A nanobody against a thioredoxin domain-containing protein from Albugo

We start with a nanobody that sits over a loop of its target, a thioredoxin domain-containing protein from Albugo, and reaches a neighboring helix with its CDR3. Every structure and every effect on binding here is computed, and none has been tested by experiment.

The target, possibly a single domain of the protein: MMEVSQSVKDADHWNQILAISEQKLVVVDLHKSWCGPCKIMEPTYKRLIAEIENAQERLLFVSLDQSMLLIETENTPSCKPRFLLFRERKPIVEIAGANAPKLEFLVRQHCPSLKSNDEDP

The starting nanobody, numbered sequentially like the target: EVQLVESGGGLVQPGGSLRLSCAASGRTSSIYIMGWFRQAPGKGRELVASISSRSGRTYYPDSVEGRFTISRDNAKRMVYLQMNSLRAEDTAVYYCAANDGRNGVGIPAYWGQGTQVTVSS

The two are predicted to dock like this:
């Protein structure tokens, strides 16, 4: 069974993902090292991939370990993840916590369409 | 197209002090946060200090709080790490790192080659 998301490995990998965000909606699970990626969201990822037409060409799920970042990290024991939606190399939406209904709504709202649905039947 | 060059590493006795320097060159205008990571043998890299060019705000993990101070000199494009009250557990390769504001997150896009700090009697 294929993994529904992939972990960002380094800055070169992130730059590749940013380039992909010019064509696809990129959903980033920004998590703490000791918590790992939010596994309770995996069913939501699978449903979105199954229901969104041509999802492989329009949508990408990735995870990003906060310990890789230069930014100030929270000093709390909370495992609450942050989700960032990226398009055109920019963050367009941030979602606090594992809010599956909100994530699903925003993914469907921002997932780019392909060129023309009728152009290549 | 950004280069980071560290200096100031070396051998020091416990309780001693050391000042690391990081010179940034190239297209540095897009950097908004710089910092220092360290990597001890057999361990992953960990952030030990960061400083934001936007806010001037600094961050330190508990392991170095009160002992390490990050500062910068914008005119010289330099970042410094003053390390005081050094302990054996501070022995590591220290890396200067910087993000690229064009990448949308705080993941380091640029790394120095590293400078060895050894705390030993």
């Amino acid at each position: 069974m294929m993994e529904v998301s992939q972990s960002v490995k380094d800055a070169d990998h992130w730059n590749q993902i940013l380039a992909i965000s010019e064509q696809k909606l990129v959903v980033v699970d920004l998590h703490k090292s000791w918590c790992g990626p939010c596994k309770i969201m995996e069913p939501t990822y699978k449903r979105l991939i199954a229901e969104i037409e041509n999802a492989q060409e329009r949508l990408l799920f990735v995870s990003l370990d906060q310990s890789m970042l230069l930014i100030e990290t929270e000093n709390t024991p909370s495992c609450k993840p942050r989700f960032l939606l990226f398009r055109e190399r920019k963050p367009i939406v941030e979602i606090a916590g594992a809010n599956a209904p909100k994530l699903e709504f925003l993914v469907r709202q921002h997932c780019p369409s392909l060129k023309s649905n009728d152009e290549d039947p | 197209e950004v280069q980071l060059v560290e200096s100031g590493g070396g051998l020091v006795q416990p309780g001693g002090s050391l000042r690391l320097s990081c010179a940034a060159s190239g297209r540095t205008s897009s950097i908004y946060i710089m910092g220092w990571f360290r990597q001890a043998p057999g361990k992953g890299r960990e952030l030990v200090a960061s400083i934001s060019s936007r806010s001037g705000r600094t961050y330190y993990p508990d392991s170095v709080e009160g002992r390490f101070t990050i500062s910068r000199d914008n005119a010289k494009r330099m970042v410094y790490l003053q390390m005081n009250s050094l302990r054996a557990e501070d022995t590591a390769v220290y890396y200067c790192a910087a993000n690229d504001g064009r990448n949308g997150v705080g993941i380091p896009a640029y790394w120095g080659q590293g400078t060895q700090v050894t705390v030993s009697s």

The target's Leu70 is surrounded by the nanobody's Ile33, Phe37, Leu47, Ser50 and Pro108. In CDR3, Asn103, Val105 and Ile107 rest against the target's Trp14, while in CDR2, Arg57 forms a salt bridge with the target's Glu72. All substitutions are in the nanobody, and each mutant is built on and compared with the best design so far.

We begin with G106S in CDR3, where glycine makes a backbone-to-backbone hydrogen bond with the target's Leu70. Predicted affinity is essentially unchanged. Serine keeps that bond, adds another and packs against the leucine, without evident benefit. The starting design stays.

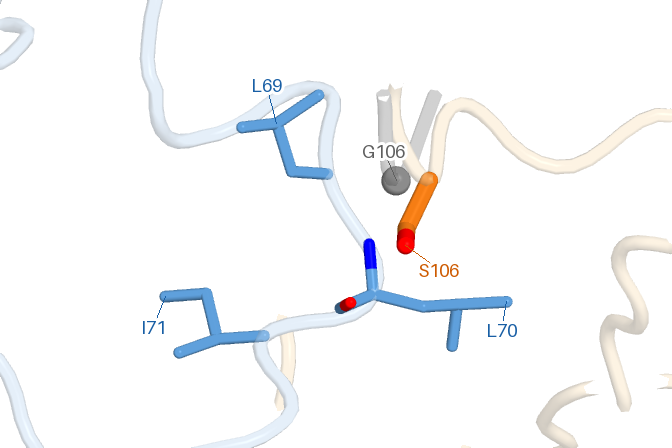
G106S beside the target's Leu69, Leu70 and Ile71, with the old side chain gray, the new one orange and target residues blue. The close-ups each come from a single predicted structure, whose polar contacts are dashed; a bond that most other predictions lack is treated as absent in the text.

N99R replaces a CDR3 asparagine that only grazes the target's Leu70. The substitution is predicted to be tolerated, with no gain. Arginine lies against Leu70 and bonds to its backbone, but burying a charge may offset those contacts, and we keep asparagine.

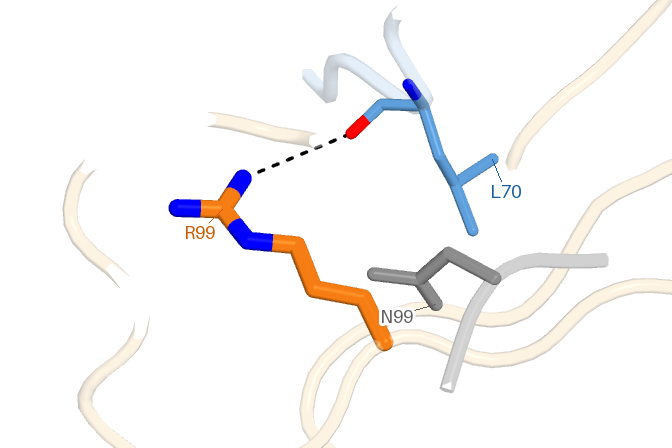
N99R and the target's Leu70.

N99Y+I107Y changes the same asparagine along with Ile107, which contacts the target's Trp14 and Leu69. The pair is computed to be unfavorable and is dropped. No reliable binding geometry emerges. Two aromatic rings may be too bulky, though either could be responsible.

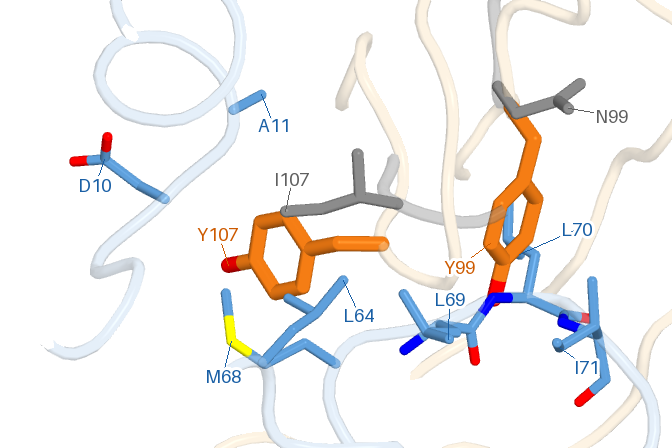
N99Y+I107Y laid onto the earlier pose, near the target's Ala11, Leu69 and Leu70.

I33V+G35E moves us to CDR1, where Ile33 presses on the target's Leu70 and Gly35 brushes it. Predicted affinity decreases sharply, so both original residues remain. The mutant cannot be placed with confidence. A carboxylate beside a buried leucine is a plausible cause, but the shorter valine may also contribute.

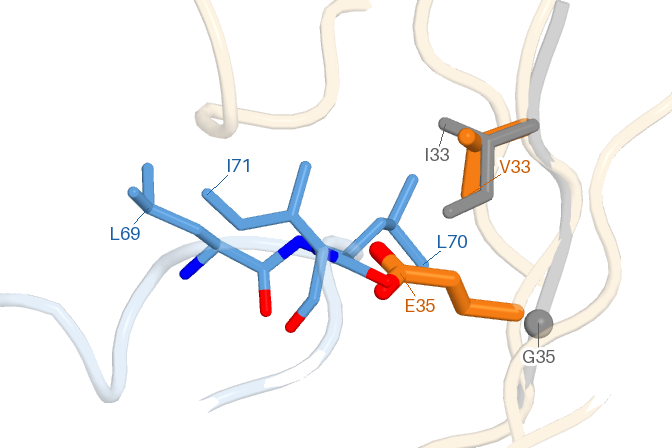
I33V+G35E laid onto the earlier pose, by the target's Leu69, Leu70 and Ile71.

A98I enlarges a CDR3 alanine that hardly reaches the target's Leu70. The computed effect on binding is neutral. Isoleucine stays just as peripheral, although the nanobody's Asn99 now bonds to the Leu70 backbone. We leave it behind.

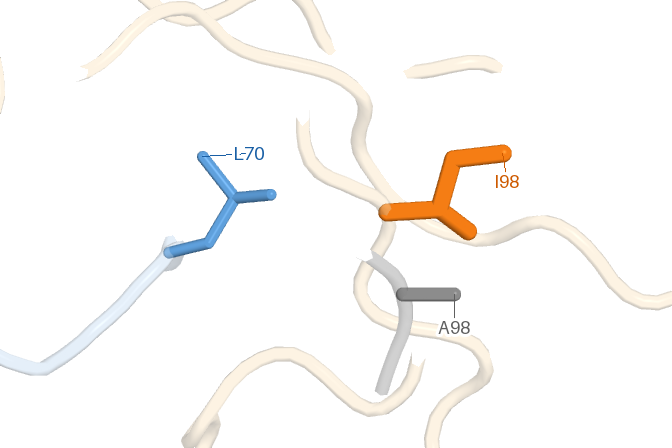
A98I and the target's Leu70.

R54K+P108A combines a CDR2 arginine that has no lasting target contact with a proline resting on the target's Leu70. Together they are predicted to be tolerated, but are not adopted. Lysine finds no steady partner either. Alanine keeps the Leu70 contact and gains a backbone hydrogen bond to the target's Met68, presumably using the amide hydrogen that proline lacks.

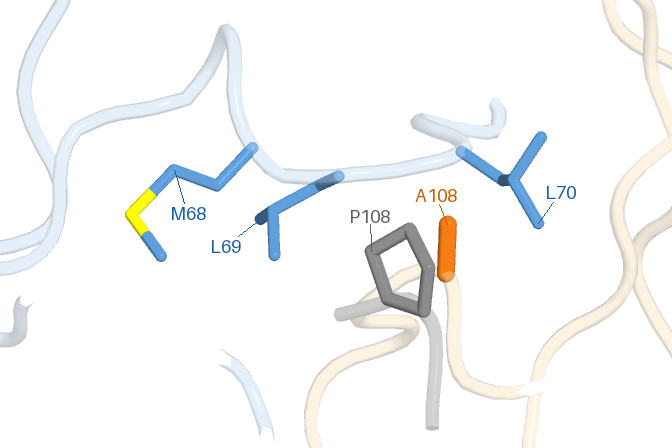
P108A beside the target's Met68, Leu69 and Leu70.

S50L+G106V alters two residues that hydrogen-bond to the backbone of the target's Leu70. This mutant is predicted to impair binding severely and is set aside. Its position on the target is uncertain. Leucine lacks serine's hydroxyl, and both substitutions add bulk near the target's loop.

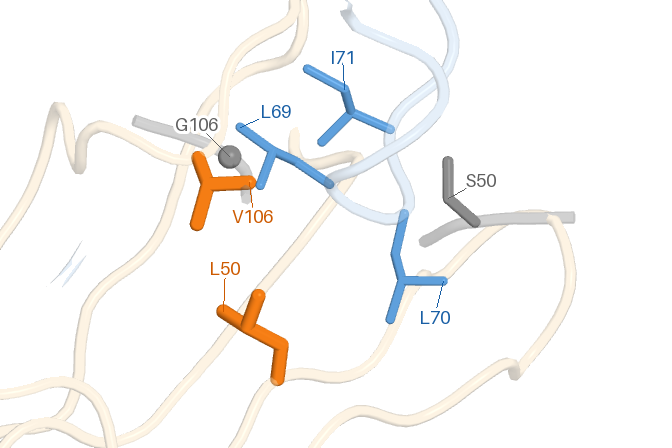
S50L+G106V near the target's Leu69, Leu70 and Ile71.

Now take G106V alone, at the glycine bonded to the target's Leu70. Predicted affinity decreases, though less than with the pair, and again there is no dependable pose. Since serine fits, valine's branching close to the backbone may be the obstacle. The starting design still leads.

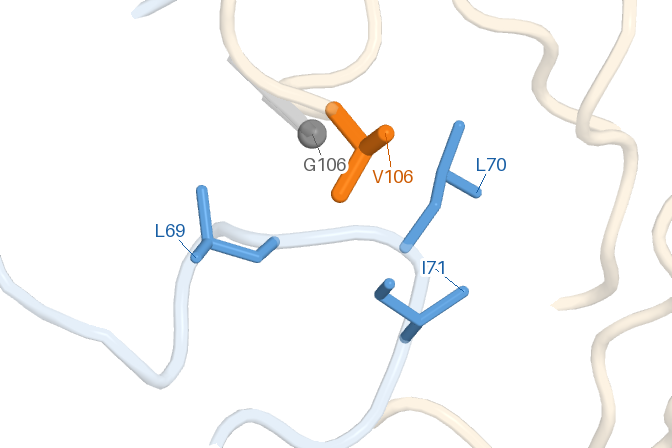
G106V near the target's Leu69, Leu70 and Ile71.

G106S+I107L changes that glycine together with the isoleucine lying against the target's Trp14 and Leu69. The combination is computed to be favorable and becomes the best design so far. Serine keeps the Leu70 bond, while leucine reaches the target's Ala11 and Met68 as well. Serine alone was neutral, so the gain probably involves leucine's broader packing, perhaps in cooperation with serine.

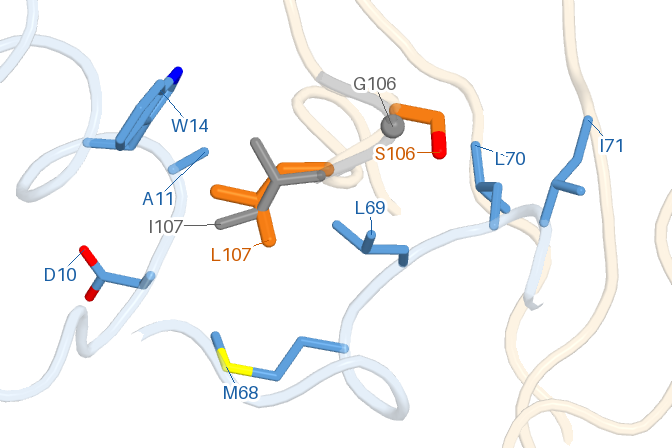
G106S+I107L among the target's Ala11, Trp14, Met68, Leu69 and Leu70.

On this background, S50N replaces the CDR2 serine that bonds to the backbone of the target's Leu70. It is predicted to be damaging. Asparagine touches the leucine but loses the hydrogen bond, suggesting that the short hydroxyl has the better reach. Serine stays.

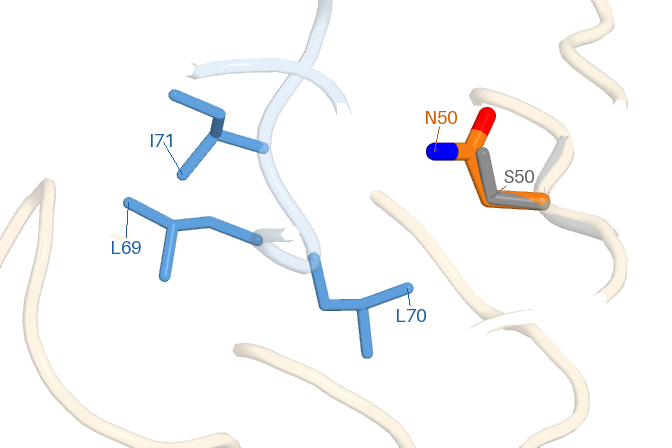
S50N by the target's Leu69, Leu70 and Ile71, with the old binder laid onto the new pose.

A97G removes a CDR3 methyl group that scarcely meets the target's Leu70. Predicted affinity decreases, and we retain alanine. Contacts shift elsewhere, with the nanobody's Ile33 leaving the target's Ile71 and its Asn103 leaving the target's Leu18. Glycine may loosen the base of CDR3.

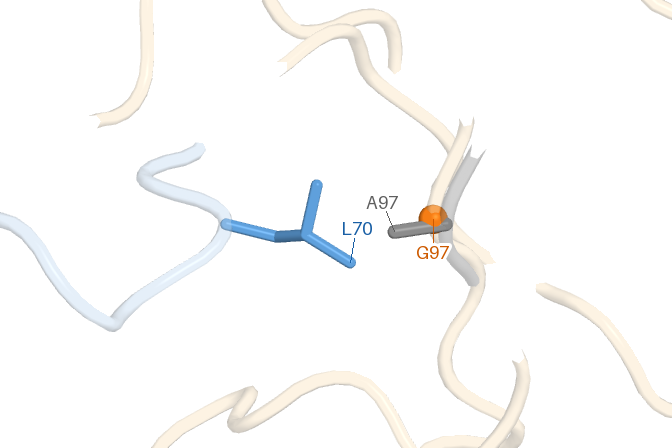
A97G and the target's Leu70.

G104R puts a long, charged side chain where a CDR3 glycine skims the target's Phe86 and Pro91. This is computed to be strongly unfavorable and is discarded. No convincing pose is found, and arginine may simply be a poor match for this nonpolar patch.

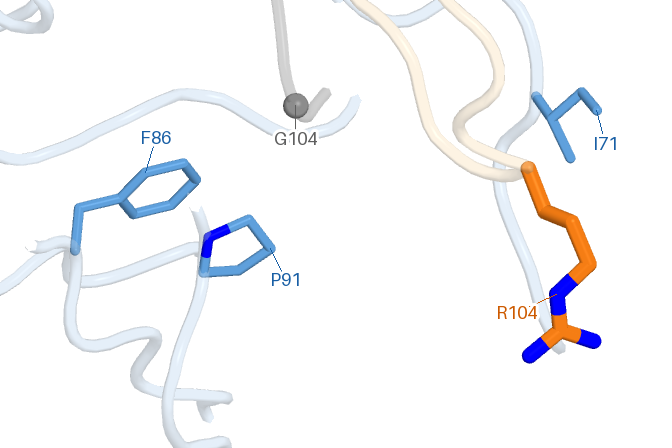
G104R laid onto the earlier pose, near the target's Ile71, Phe86 and Pro91.

G104N offers the same patch a small amide in place of glycine. The substitution is predicted to impair binding, so glycine remains. Asparagine meets the target's Pro91 and bonds to the backbone of its Arg89, but does not pack against Phe86. Those contacts may not repay the cost of shedding water.

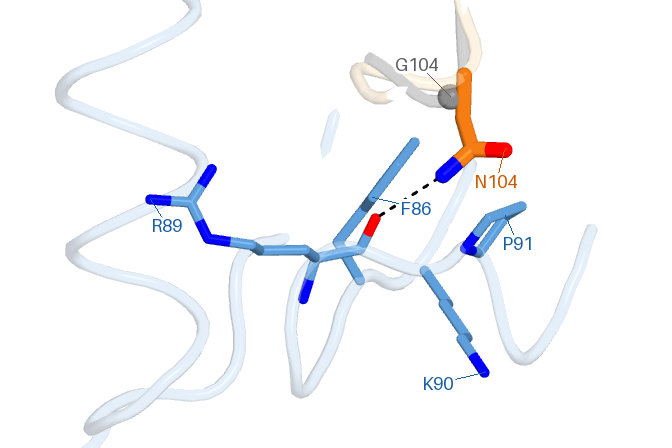
G104N with the target's Phe86, Arg89, Lys90 and Pro91.

G104H replaces that glycine, still at the edge of the target's Phe86 and Pro91, with a ring. Predicted affinity increases, giving a new best design so far. Histidine packs against both residues, while the nanobody's Val105 gives up Phe86. A flat, compact ring seems to complement this surface.

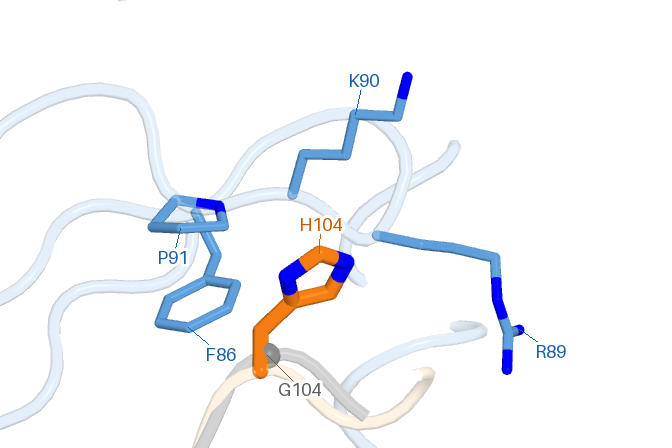
G104H with the target's Phe86, Arg89, Lys90 and Pro91.

R57Q removes the charge from a CDR2 arginine that by now only grazes the target's Glu72. Predicted affinity holds about level. Glutamine brushes the target's Glu72 and Thr73, so the original salt bridge appears dispensable here. The substitution is not carried forward.

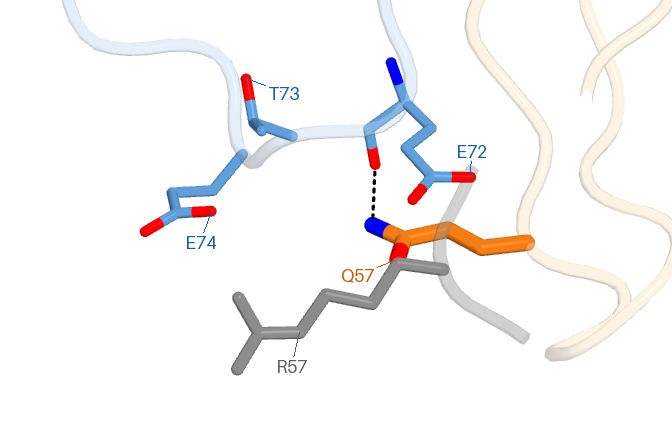
R57Q near the target's Glu72, Thr73 and Glu74.

Y59E+H104L exchanges a CDR2 tyrosine lightly touching the target's Ile71, Thr73 and Asn75, and the histidine on its Phe86 and Pro91. The pair is predicted to be very damaging and is dropped. Glutamate bonds to Thr73, but leucine keeps only Pro91, and the nanobody's Asn103 loses the target's Trp14 and Leu18. CDR3 seems to have slipped, though we cannot assign that to either substitution.

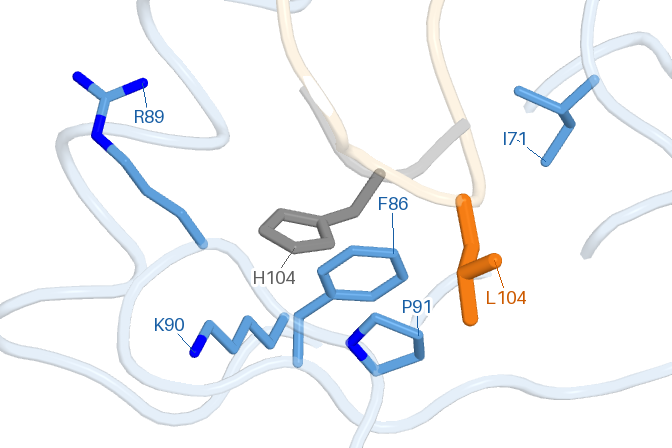
H104L with the target's Ile71, Phe86 and Pro91.

S106R lengthens the serine that packs against and bonds to the target's Leu70. It is predicted to be tolerated, without improvement, so we keep serine. Arginine makes the same contacts. This fits the idea that branching near the backbone matters more here than length.

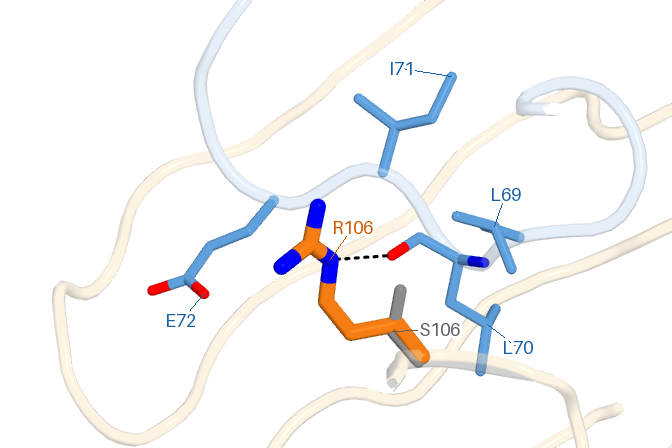
S106R along the target's Leu69, Leu70, Ile71 and Glu72.

L107I restores isoleucine where leucine touches the target's Ala11, Trp14, Leu64, Met68 and Leu69. The substitution is predicted to be advantageous, and we keep it. Isoleucine trades Leu64 and Met68 for the target's Asp10, and the nanobody's Arg54 gains a salt bridge with the target's Glu72. The contacts do not fully explain this reversal, but His104 has arrived in the meantime and may have changed which shape fits.

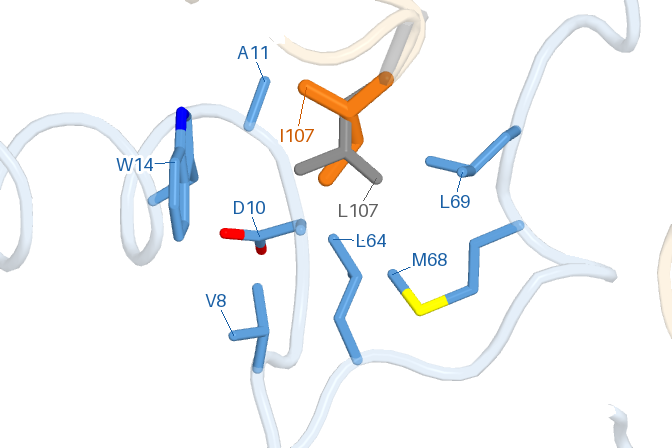
L107I among the target's Asp10, Ala11, Trp14, Leu64, Met68 and Leu69.

This mutant is the best design overall. It differs from the start only by G104H+S106's parent change, G106S, yet its predicted binding is far better, and its modeled interface is a confident one.

Its sequence: EVQLVESGGGLVQPGGSLRLSCAASGRTSSIYIMGWFRQAPGKGRELVASISSRSGRTYYPDSVEGRFTISRDNAKRMVYLQMNSLRAEDTAVYYCAANDGRNHVSIPAYWGQGTQVTVSS

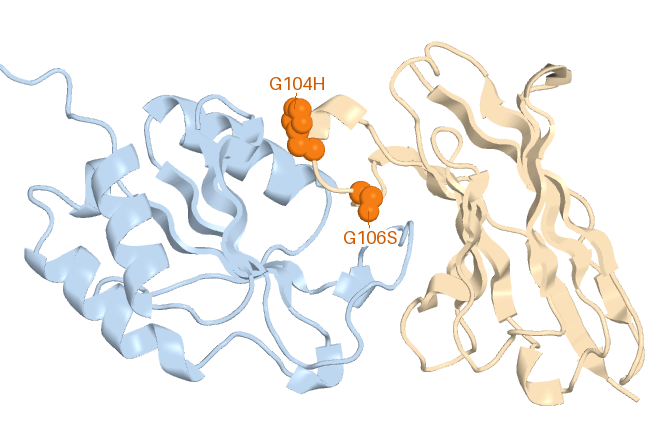
The final complex, with the target pale blue, the binder pale orange and the side chains that differ from the start as orange spheres.

So what does this target want? The predictions favor a nonpolar enclosure for its Leu70, built from the nanobody's Ile33, Phe37, Leu47 and Pro108, with hydrogen bonds to the loop's backbone from a small serine at 50 and from residue 106, where serine or arginine fits. In the final model, the target's Glu72 is held by the nanobody's Ser52 and Arg54. On the target's Trp14, the predictions favor keeping Asn103, Val105 and an aliphatic residue at 107, isoleucine once His104 is present. That histidine's ring covers the target's Phe86 and Pro91.

They argue against valine at 106, asparagine at 50, glycine at 97, and arginine or asparagine at 104. Paired substitutions that bring bulk or negative charge close to the target's loop also fare poorly, though their individual effects mostly remain unresolved. Extra contacts alone are not enough, and a preferred side chain is worth revisiting when its neighbors change.